# Fitting a helical minibinder to a streptococcal IIA subunit

The starting design was a 90-residue minibinder that laid its second and third helices against subunit IIA of the Streptococcus PTS N-acetylgalactosamine transporter.

Target sequence: MKIILVAHGQLASGFLQALELITGDNTGLQAIDFCEGTTVKQLEEALEQAVLGQESVLFLSDLMVGIPFKSIGVVQEKFPNVESRLVTGLNLSMLLEANFLKLNSDLDELVSKLVNNGKNAIQSL

Starting binder: GLKKRFRKLIKMSKKIVKEKDPKKRAKGIKELYKEAKETAEAYVAAGKKKKLFEQLFDVMALILIALASGDNEEAKKLIEEAEEILSKVN

Predicted structure:
């Protein structure tokens, strides 16, 4: 399973940097930033290259709207032989859990855990 | 075996809970993650799904999050949960 982070600005790269700081290991992860000047075509091409040759992919993104979200959908339709899922609203707890459980969970099991535990990580104090 | 590996993960987690030096704690968390990853690789290589080991991996993920967040009280609760699950492994 490959994990692909796709987000606005440098948020995806920032998440990988935070994960490296905590775990020291970003194996099997890739960040794709949607920065100023990134075209939709460039983003789609980057996503296509990221899924090429993969058996399974978990996409993690920031918002449930916008070009990163829509471009993932386009690539999923173009590569139906790559098993893939998308989880939005990425936070650092979700990334830590995904990076750890990716080896011993299938995509549907992992998505269910990320959605549940990702929501539970959001607290008001 | 896997039971022995999970005992090691729990022991490492308990040590991190007690660590007061931020640099040593951060290093301990990286070492815990590496050992946990190797345990997951060994589990997958064995080729047999076992419900109790799946539950242990789920709890270990939550322990890692709690330790990384500095939440020692949550980490202690989760470590006790992991010990209880591990006690049921033959």

At the center of the site, binder residues Y33, A36, F57, M60 and A61 surrounded target F100. On one side, binder K30, I65 and A68 covered a patch that included target I22, T23 and L96. On the other, binder A40, Y43 and V44 met target L103 and N104. Salt bridges joined binder K37 to target D25 and binder D58 to target K113.

All structures and binding outcomes here were computed, not measured. Each variant was built on the best design so far, called the parent. Residues belong to the binder unless marked as the target's.

## The aromatics around target F100

With E41->M/F57->K, predicted affinity fell. F57 had rested against target F100 and N104, whereas the lysine met target L101 instead. M41 settled onto target L103 and L64 reached target F100, but A40 and Y43 lost their contacts. The new packing apparently did not make up for what was lost.

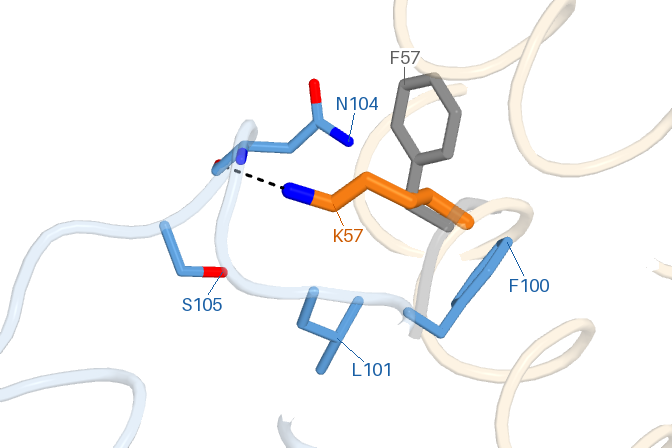
F57->K beside target F100, L101 and N104, with the old side chain in gray, the new one in orange and target residues in blue. Here and below, any dashes link polar atoms that lie close in one sampled model; only those that persist from model to model count as bonds in the text.

E54->K/F57->W was expected to be a weaker binder than the parent. The tryptophan kept the phenylalanine's partners and added target L101, while K54 formed a salt bridge with target E109 and a hydrogen bond to the backbone of target N104. These contacts looked favorable and did not explain the result.

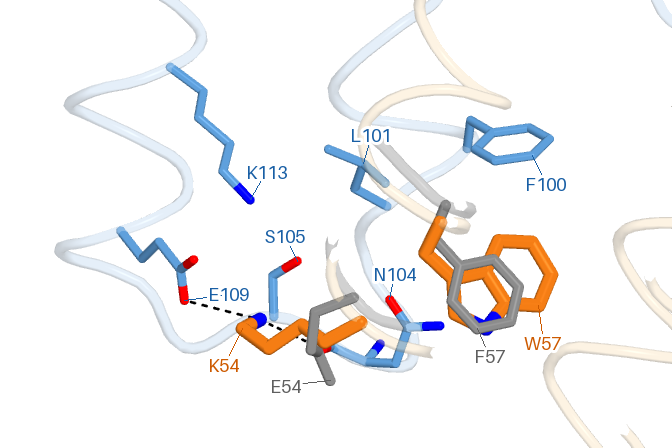
E54->K/F57->W with target F100, L101, N104 and E109.

Y33->F/K37->G weakened the modelled interaction. Without its hydroxyl, residue 33 no longer hydrogen-bonded to target N99, and its ring traded target D25 and F100 for target L96. Glycine removed the salt bridge to target D25 and may also have loosened the helix. Either swap could have been responsible.

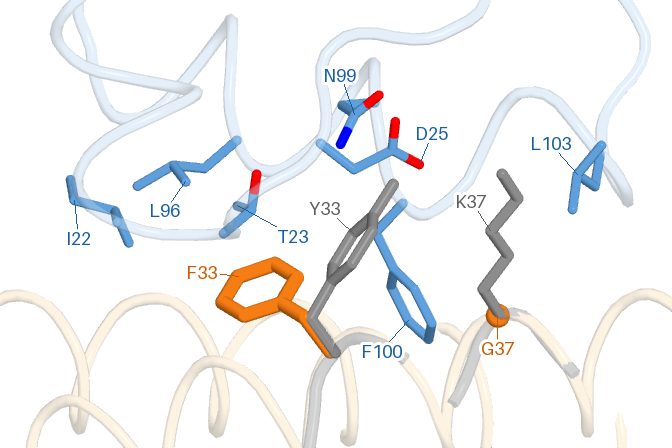
Y33->F/K37->G among target T23, D25, L96, N99 and F100.

Predicted affinity dropped sharply with K37->I/F57->Y, and the binder could no longer be placed reliably on the target. Isoleucine could not replace the charge that K37 had offered target D25, and tyrosine added a polar group to a ring that had lain against target F100. Both were plausible costs.

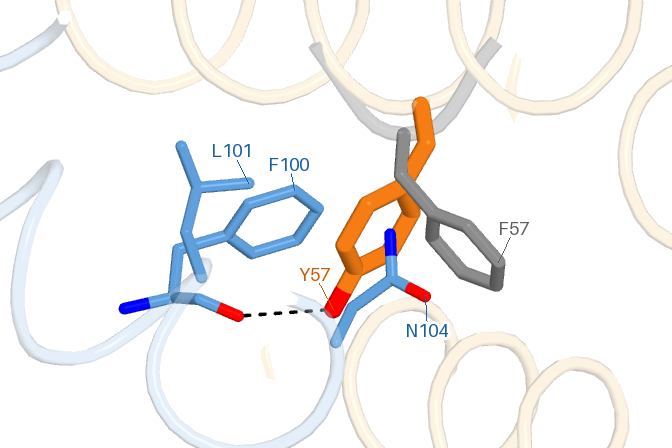
F57->Y near target F100, L101 and N104.

## The rim and its charged residues

L62->K/I79->V raised predicted affinity and became the parent. Residue 62 only grazed target N117 before and after, and residue 79, on the fourth helix, had no lasting target contact. Lysine may have suited a partly exposed position better than leucine, but the contacts offered no clear explanation.

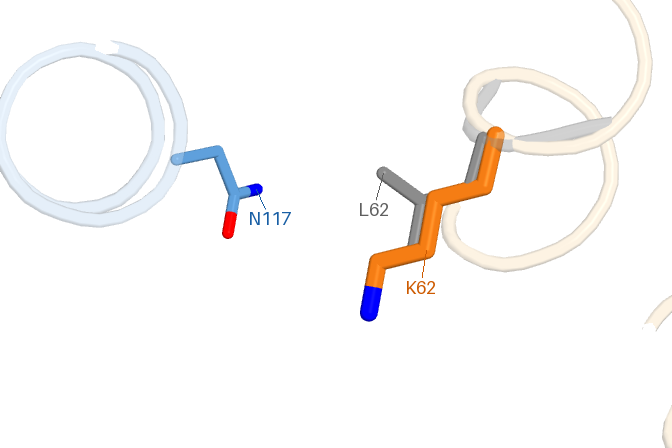
L62->K next to target N117.

K49->Y/A68->L was predicted to diminish binding greatly. In the parent, loop residue K49 formed a salt bridge with target E109, while the tyrosine found no stable partner. L68 kept the alanine's contact with target I22 and added target L96, but contacts shifted along the second helix. The lost charge pair, or a larger side chain nudging the binder out of position, could have accounted for this.

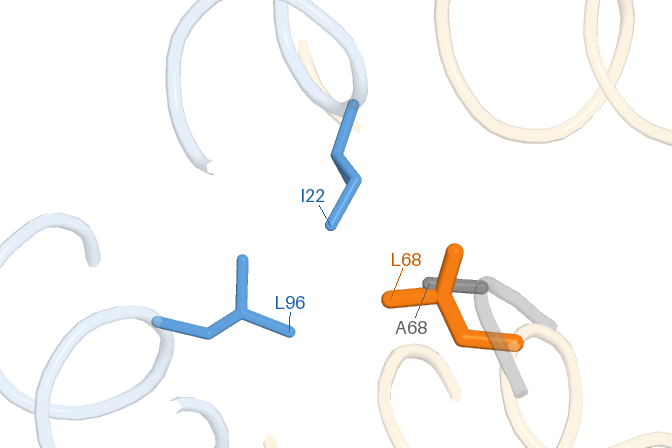
A68->L beside target I22 and L96.

The modelled interaction became far weaker with V44->W/D58->Q, leaving no dependable bound arrangement. The compact V44 had sat against target N104, where tryptophan may have been too bulky. Glutamine also removed the negative charge that had paired with target K113.

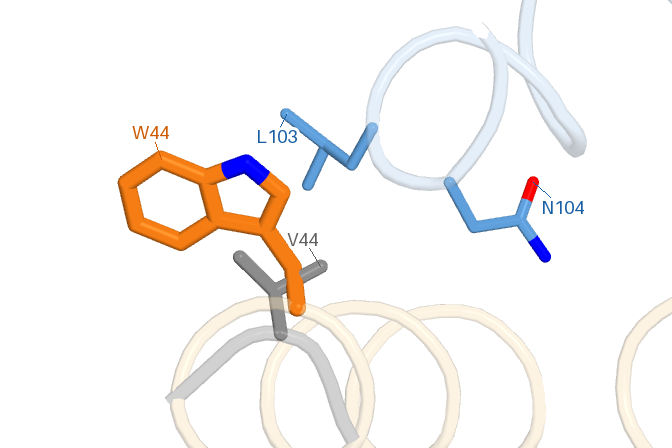
V44->W with target L103 and N104.

For K30->E/D58->E, predicted affinity decreased steeply, and the binder's position became uncertain. K30 had lain along target T23 and G24, so reversing its charge may have brought repulsion from nearby target E20 or D25. E58 kept its charge, although the extra length might have suited the bridge to target K113 less well.

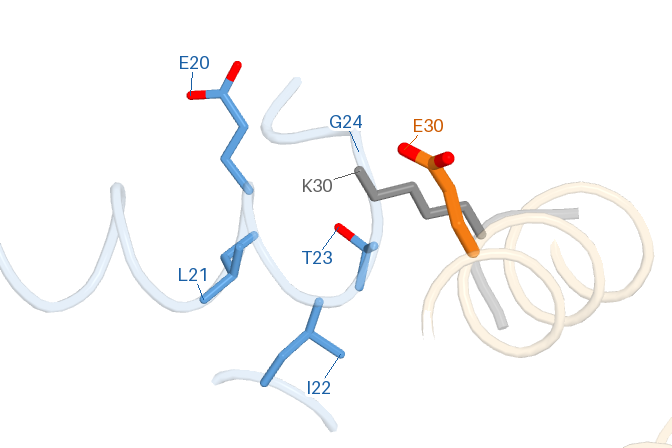
K30->E alongside the target stretch from E20 to G24.

## The surface from target I22 to L103

A36->Y/K37->Y was expected to be a much weaker binder, and no convincing complex emerged. A36 had fitted directly against target F100, while K37 had bridged to target D25 and leaned on target L103. Adjacent tyrosines probably crowded this close approach, in addition to removing the salt bridge.

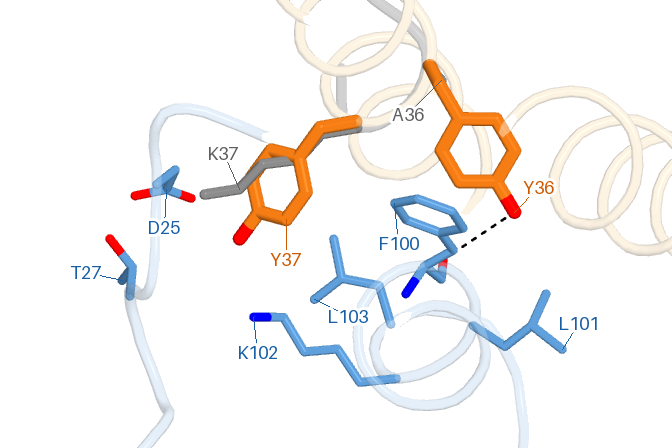
A36->Y/K37->Y near target D25, F100 and L103.

L64->F/E84->S increased predicted affinity, and both swaps were carried forward. L64 had made no consistent target contact, but phenylalanine reached target I22, T23 and F100, linking two segments of the target. Y33 and I65 gained some packing, while K37, V44 and F57 lost some. Residue 84 stayed clear of the target, so a flat ring filling a largely nonpolar gap was the likelier explanation, although neither swap was tested alone.

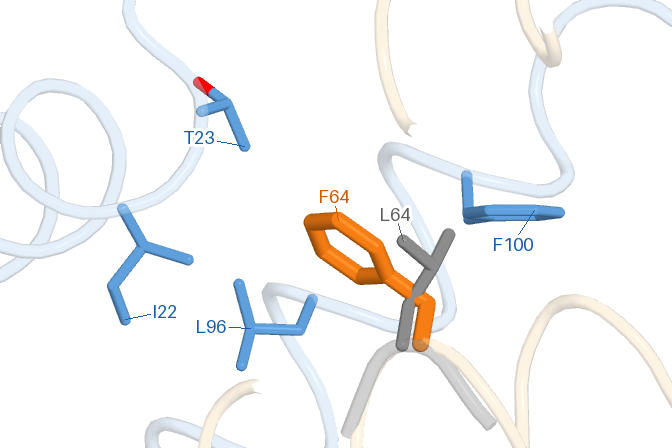
L64->F among target I22, T23, L96 and F100.

Against this new parent, A36->H/F64->W caused a large fall in predicted affinity. H36 still touched target F100 and hydrogen-bonded to its backbone, and W64 added target L96 to the phenylalanine's partners. However, the parent's hydrogen bond from E54 to target N104 disappeared. Enlarging two side chains against target F100 may have overfilled the space.

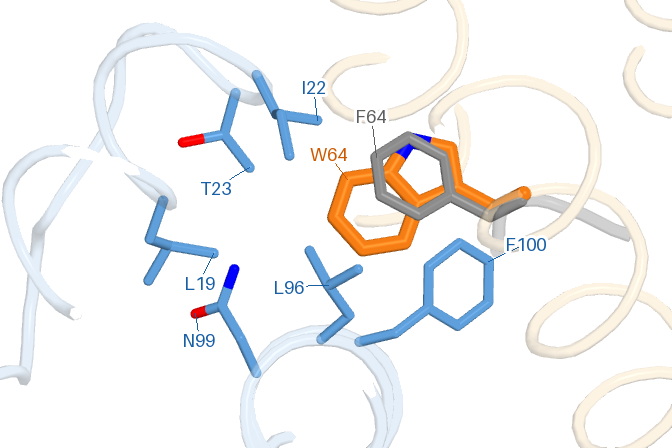
F64->W with target I22, T23, L96 and F100.

K37->R/K62->E was predicted to diminish binding. Arginine preserved the salt bridge to target D25, and E62 gave up only a glancing contact with target N117, so the contacts explained little. The target carries a net negative charge, which might have favored lysine over both leucine and glutamate at position 62.

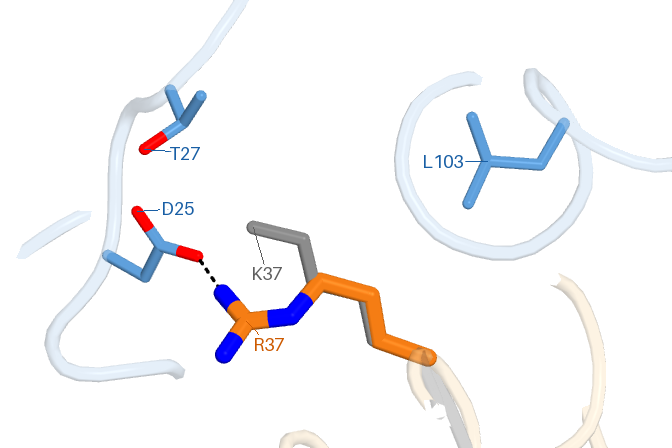
K37->R beside target D25, T27 and L103.

## The edge near target N104 and the binder's outer surface

Predicted affinity fell a long way with K49->Y/E54->D. In this parent, K49 merely brushed target D106, and the tyrosine again had no regular partner. E54 had hydrogen-bonded to target N104 despite lying near the like-charged target E109, and the shorter aspartate lost that bond. Reach may have mattered, but K49->Y had now appeared in two steep predicted declines and remained a suspect too.

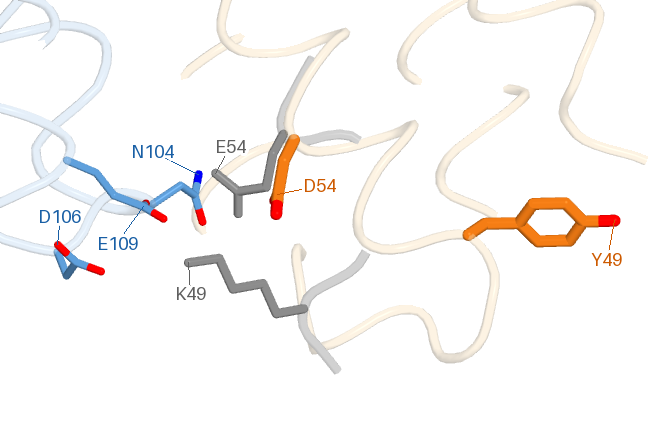
K49->Y/E54->D with target N104, D106 and E109.

A40->K/F64->W made the modelled interaction much weaker, with no well-defined docking position. A40 had fitted against target L103, a nonpolar neighbor poorly suited to a long, charged lysine. Tryptophan may again have been too large for the space F64 occupied, though its effect was not isolated.

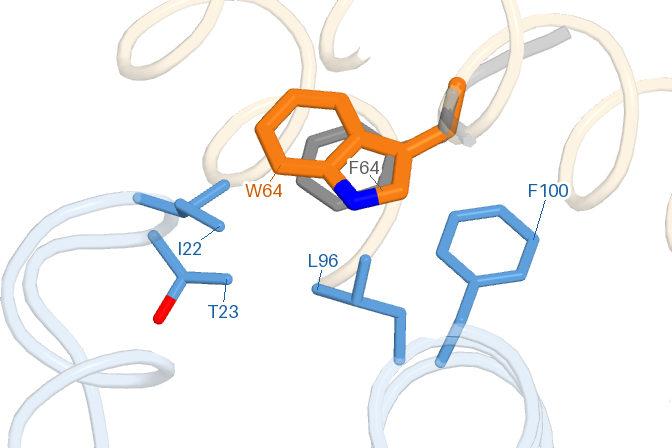
F64->W near target I22, T23, L96 and F100.

L2->M/P22->E was predicted to boost binding, and this variant became the parent. Neither position held a target contact before or after, so the interface did not explain the gain. An indirect effect on the binder's helices or surface charge was possible.

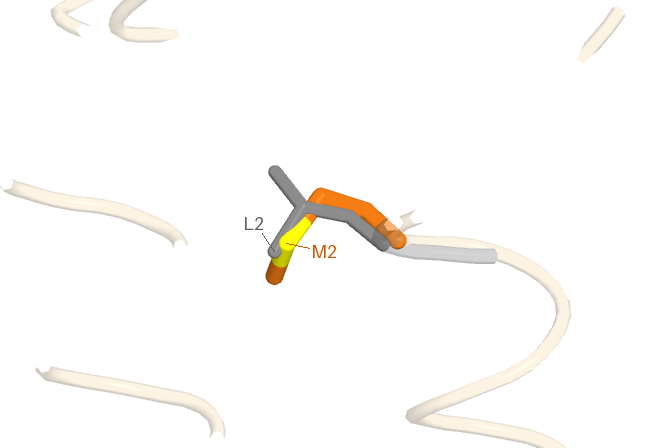
L2->M, with no target residue close enough to be shown.

## Along the second helix

Y33->T/A36->G sharply decreased predicted affinity. Y33 had spanned target T23, D25, N99 and F100 and hydrogen-bonded to the asparagine, whereas threonine reached only target T23. Glycine lost the alanine's contact with target F100, and the bond from E54 to target N104 also vanished. Shrinking both residues probably left the center of the interface underpacked.

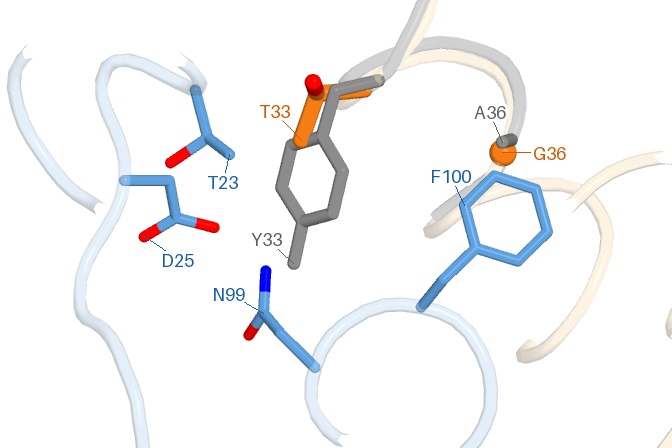
Y33->T/A36->G facing target T23, D25, N99 and F100.

E41->R/K62->R was expected to be a far weaker binder. Residue 41 only skimmed target L103 in either form, and R62 lost the faint contact with target N117. Elsewhere, K30 and V44 gained packing, while E54 again lost its hydrogen bond to target N104. These modest changes did not readily explain so large an effect.

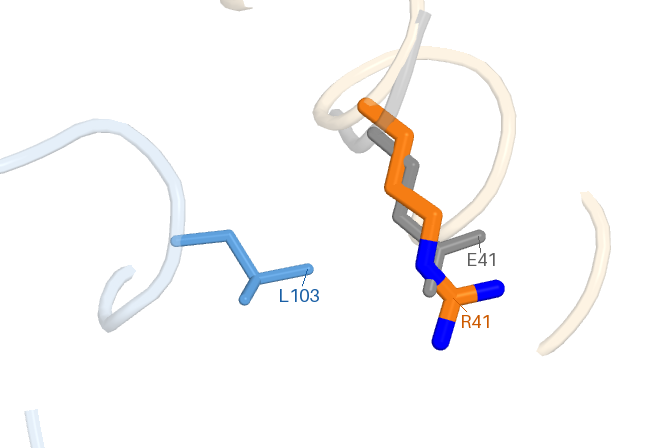
E41->R next to target L103.

With K30->L/A40->H, the modelled interaction weakened greatly and no trustworthy placement was found. Leucine lacked the length and charge of the lysine that had lain on target T23 and G24, while histidine put a polar ring where alanine had met target L103. Either could have unseated the helix.

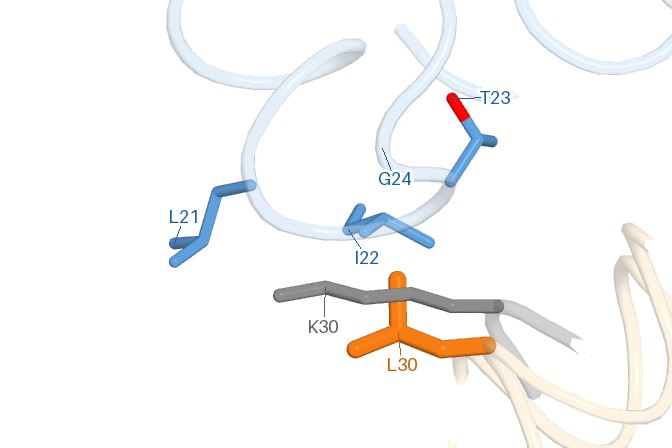
K30->L beside target L21, I22, T23 and G24.

## The interface as a whole

The best design combined L62->K/I79->V, L64->F/E84->S and L2->M/P22->E. Its predicted affinity was far higher than that of the starting design, and its interface was modelled with confidence. Of the new side chains, only F64 made sustained contact with the target.

Final binder: GMKKRFRKLIKMSKKIVKEKDEKKRAKGIKELYKEAKETAEAYVAAGKKKKLFEQLFDVMAKIFIALASGDNEEAKKLVEEAESILSKVN

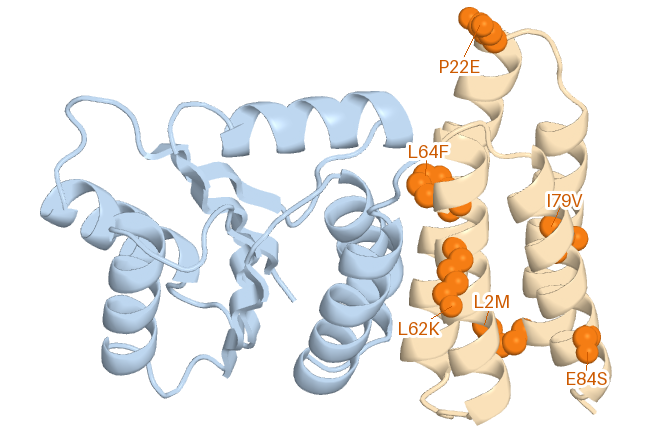
The final complex, with the target in pale blue, the binder in pale orange and the side chains that differ from the start as orange spheres.

The predictions favored a binder that enclosed target F100 with side chains of well-matched size. Tyrosine at 33 supplied both a ring and a hydrogen bond to target N99, phenylalanine at 64 reached across to target I22 and T23, and M60, A61 and I65 completed the nonpolar face. Alanines at 36 and 40 suited the close approach to target F100 and L103, while Y43 and F57 rested on target N104.

Around that core, the favored design kept K30 against target T23 and G24, and E54 within hydrogen-bonding reach of target N104. Binder K37, K49 and D58 paired with the opposite charges of target D25, E109 and K113, respectively.

Because swaps came in pairs, the lessons for single positions were inferences. Taken together, the predictions argued against bulky residues at 36 and 40, tryptophan at 44, 57 or 64, trimming Y33 or E54, and removing the rim's salt bridges. Extra contacts alone were not enough to raise predicted affinity.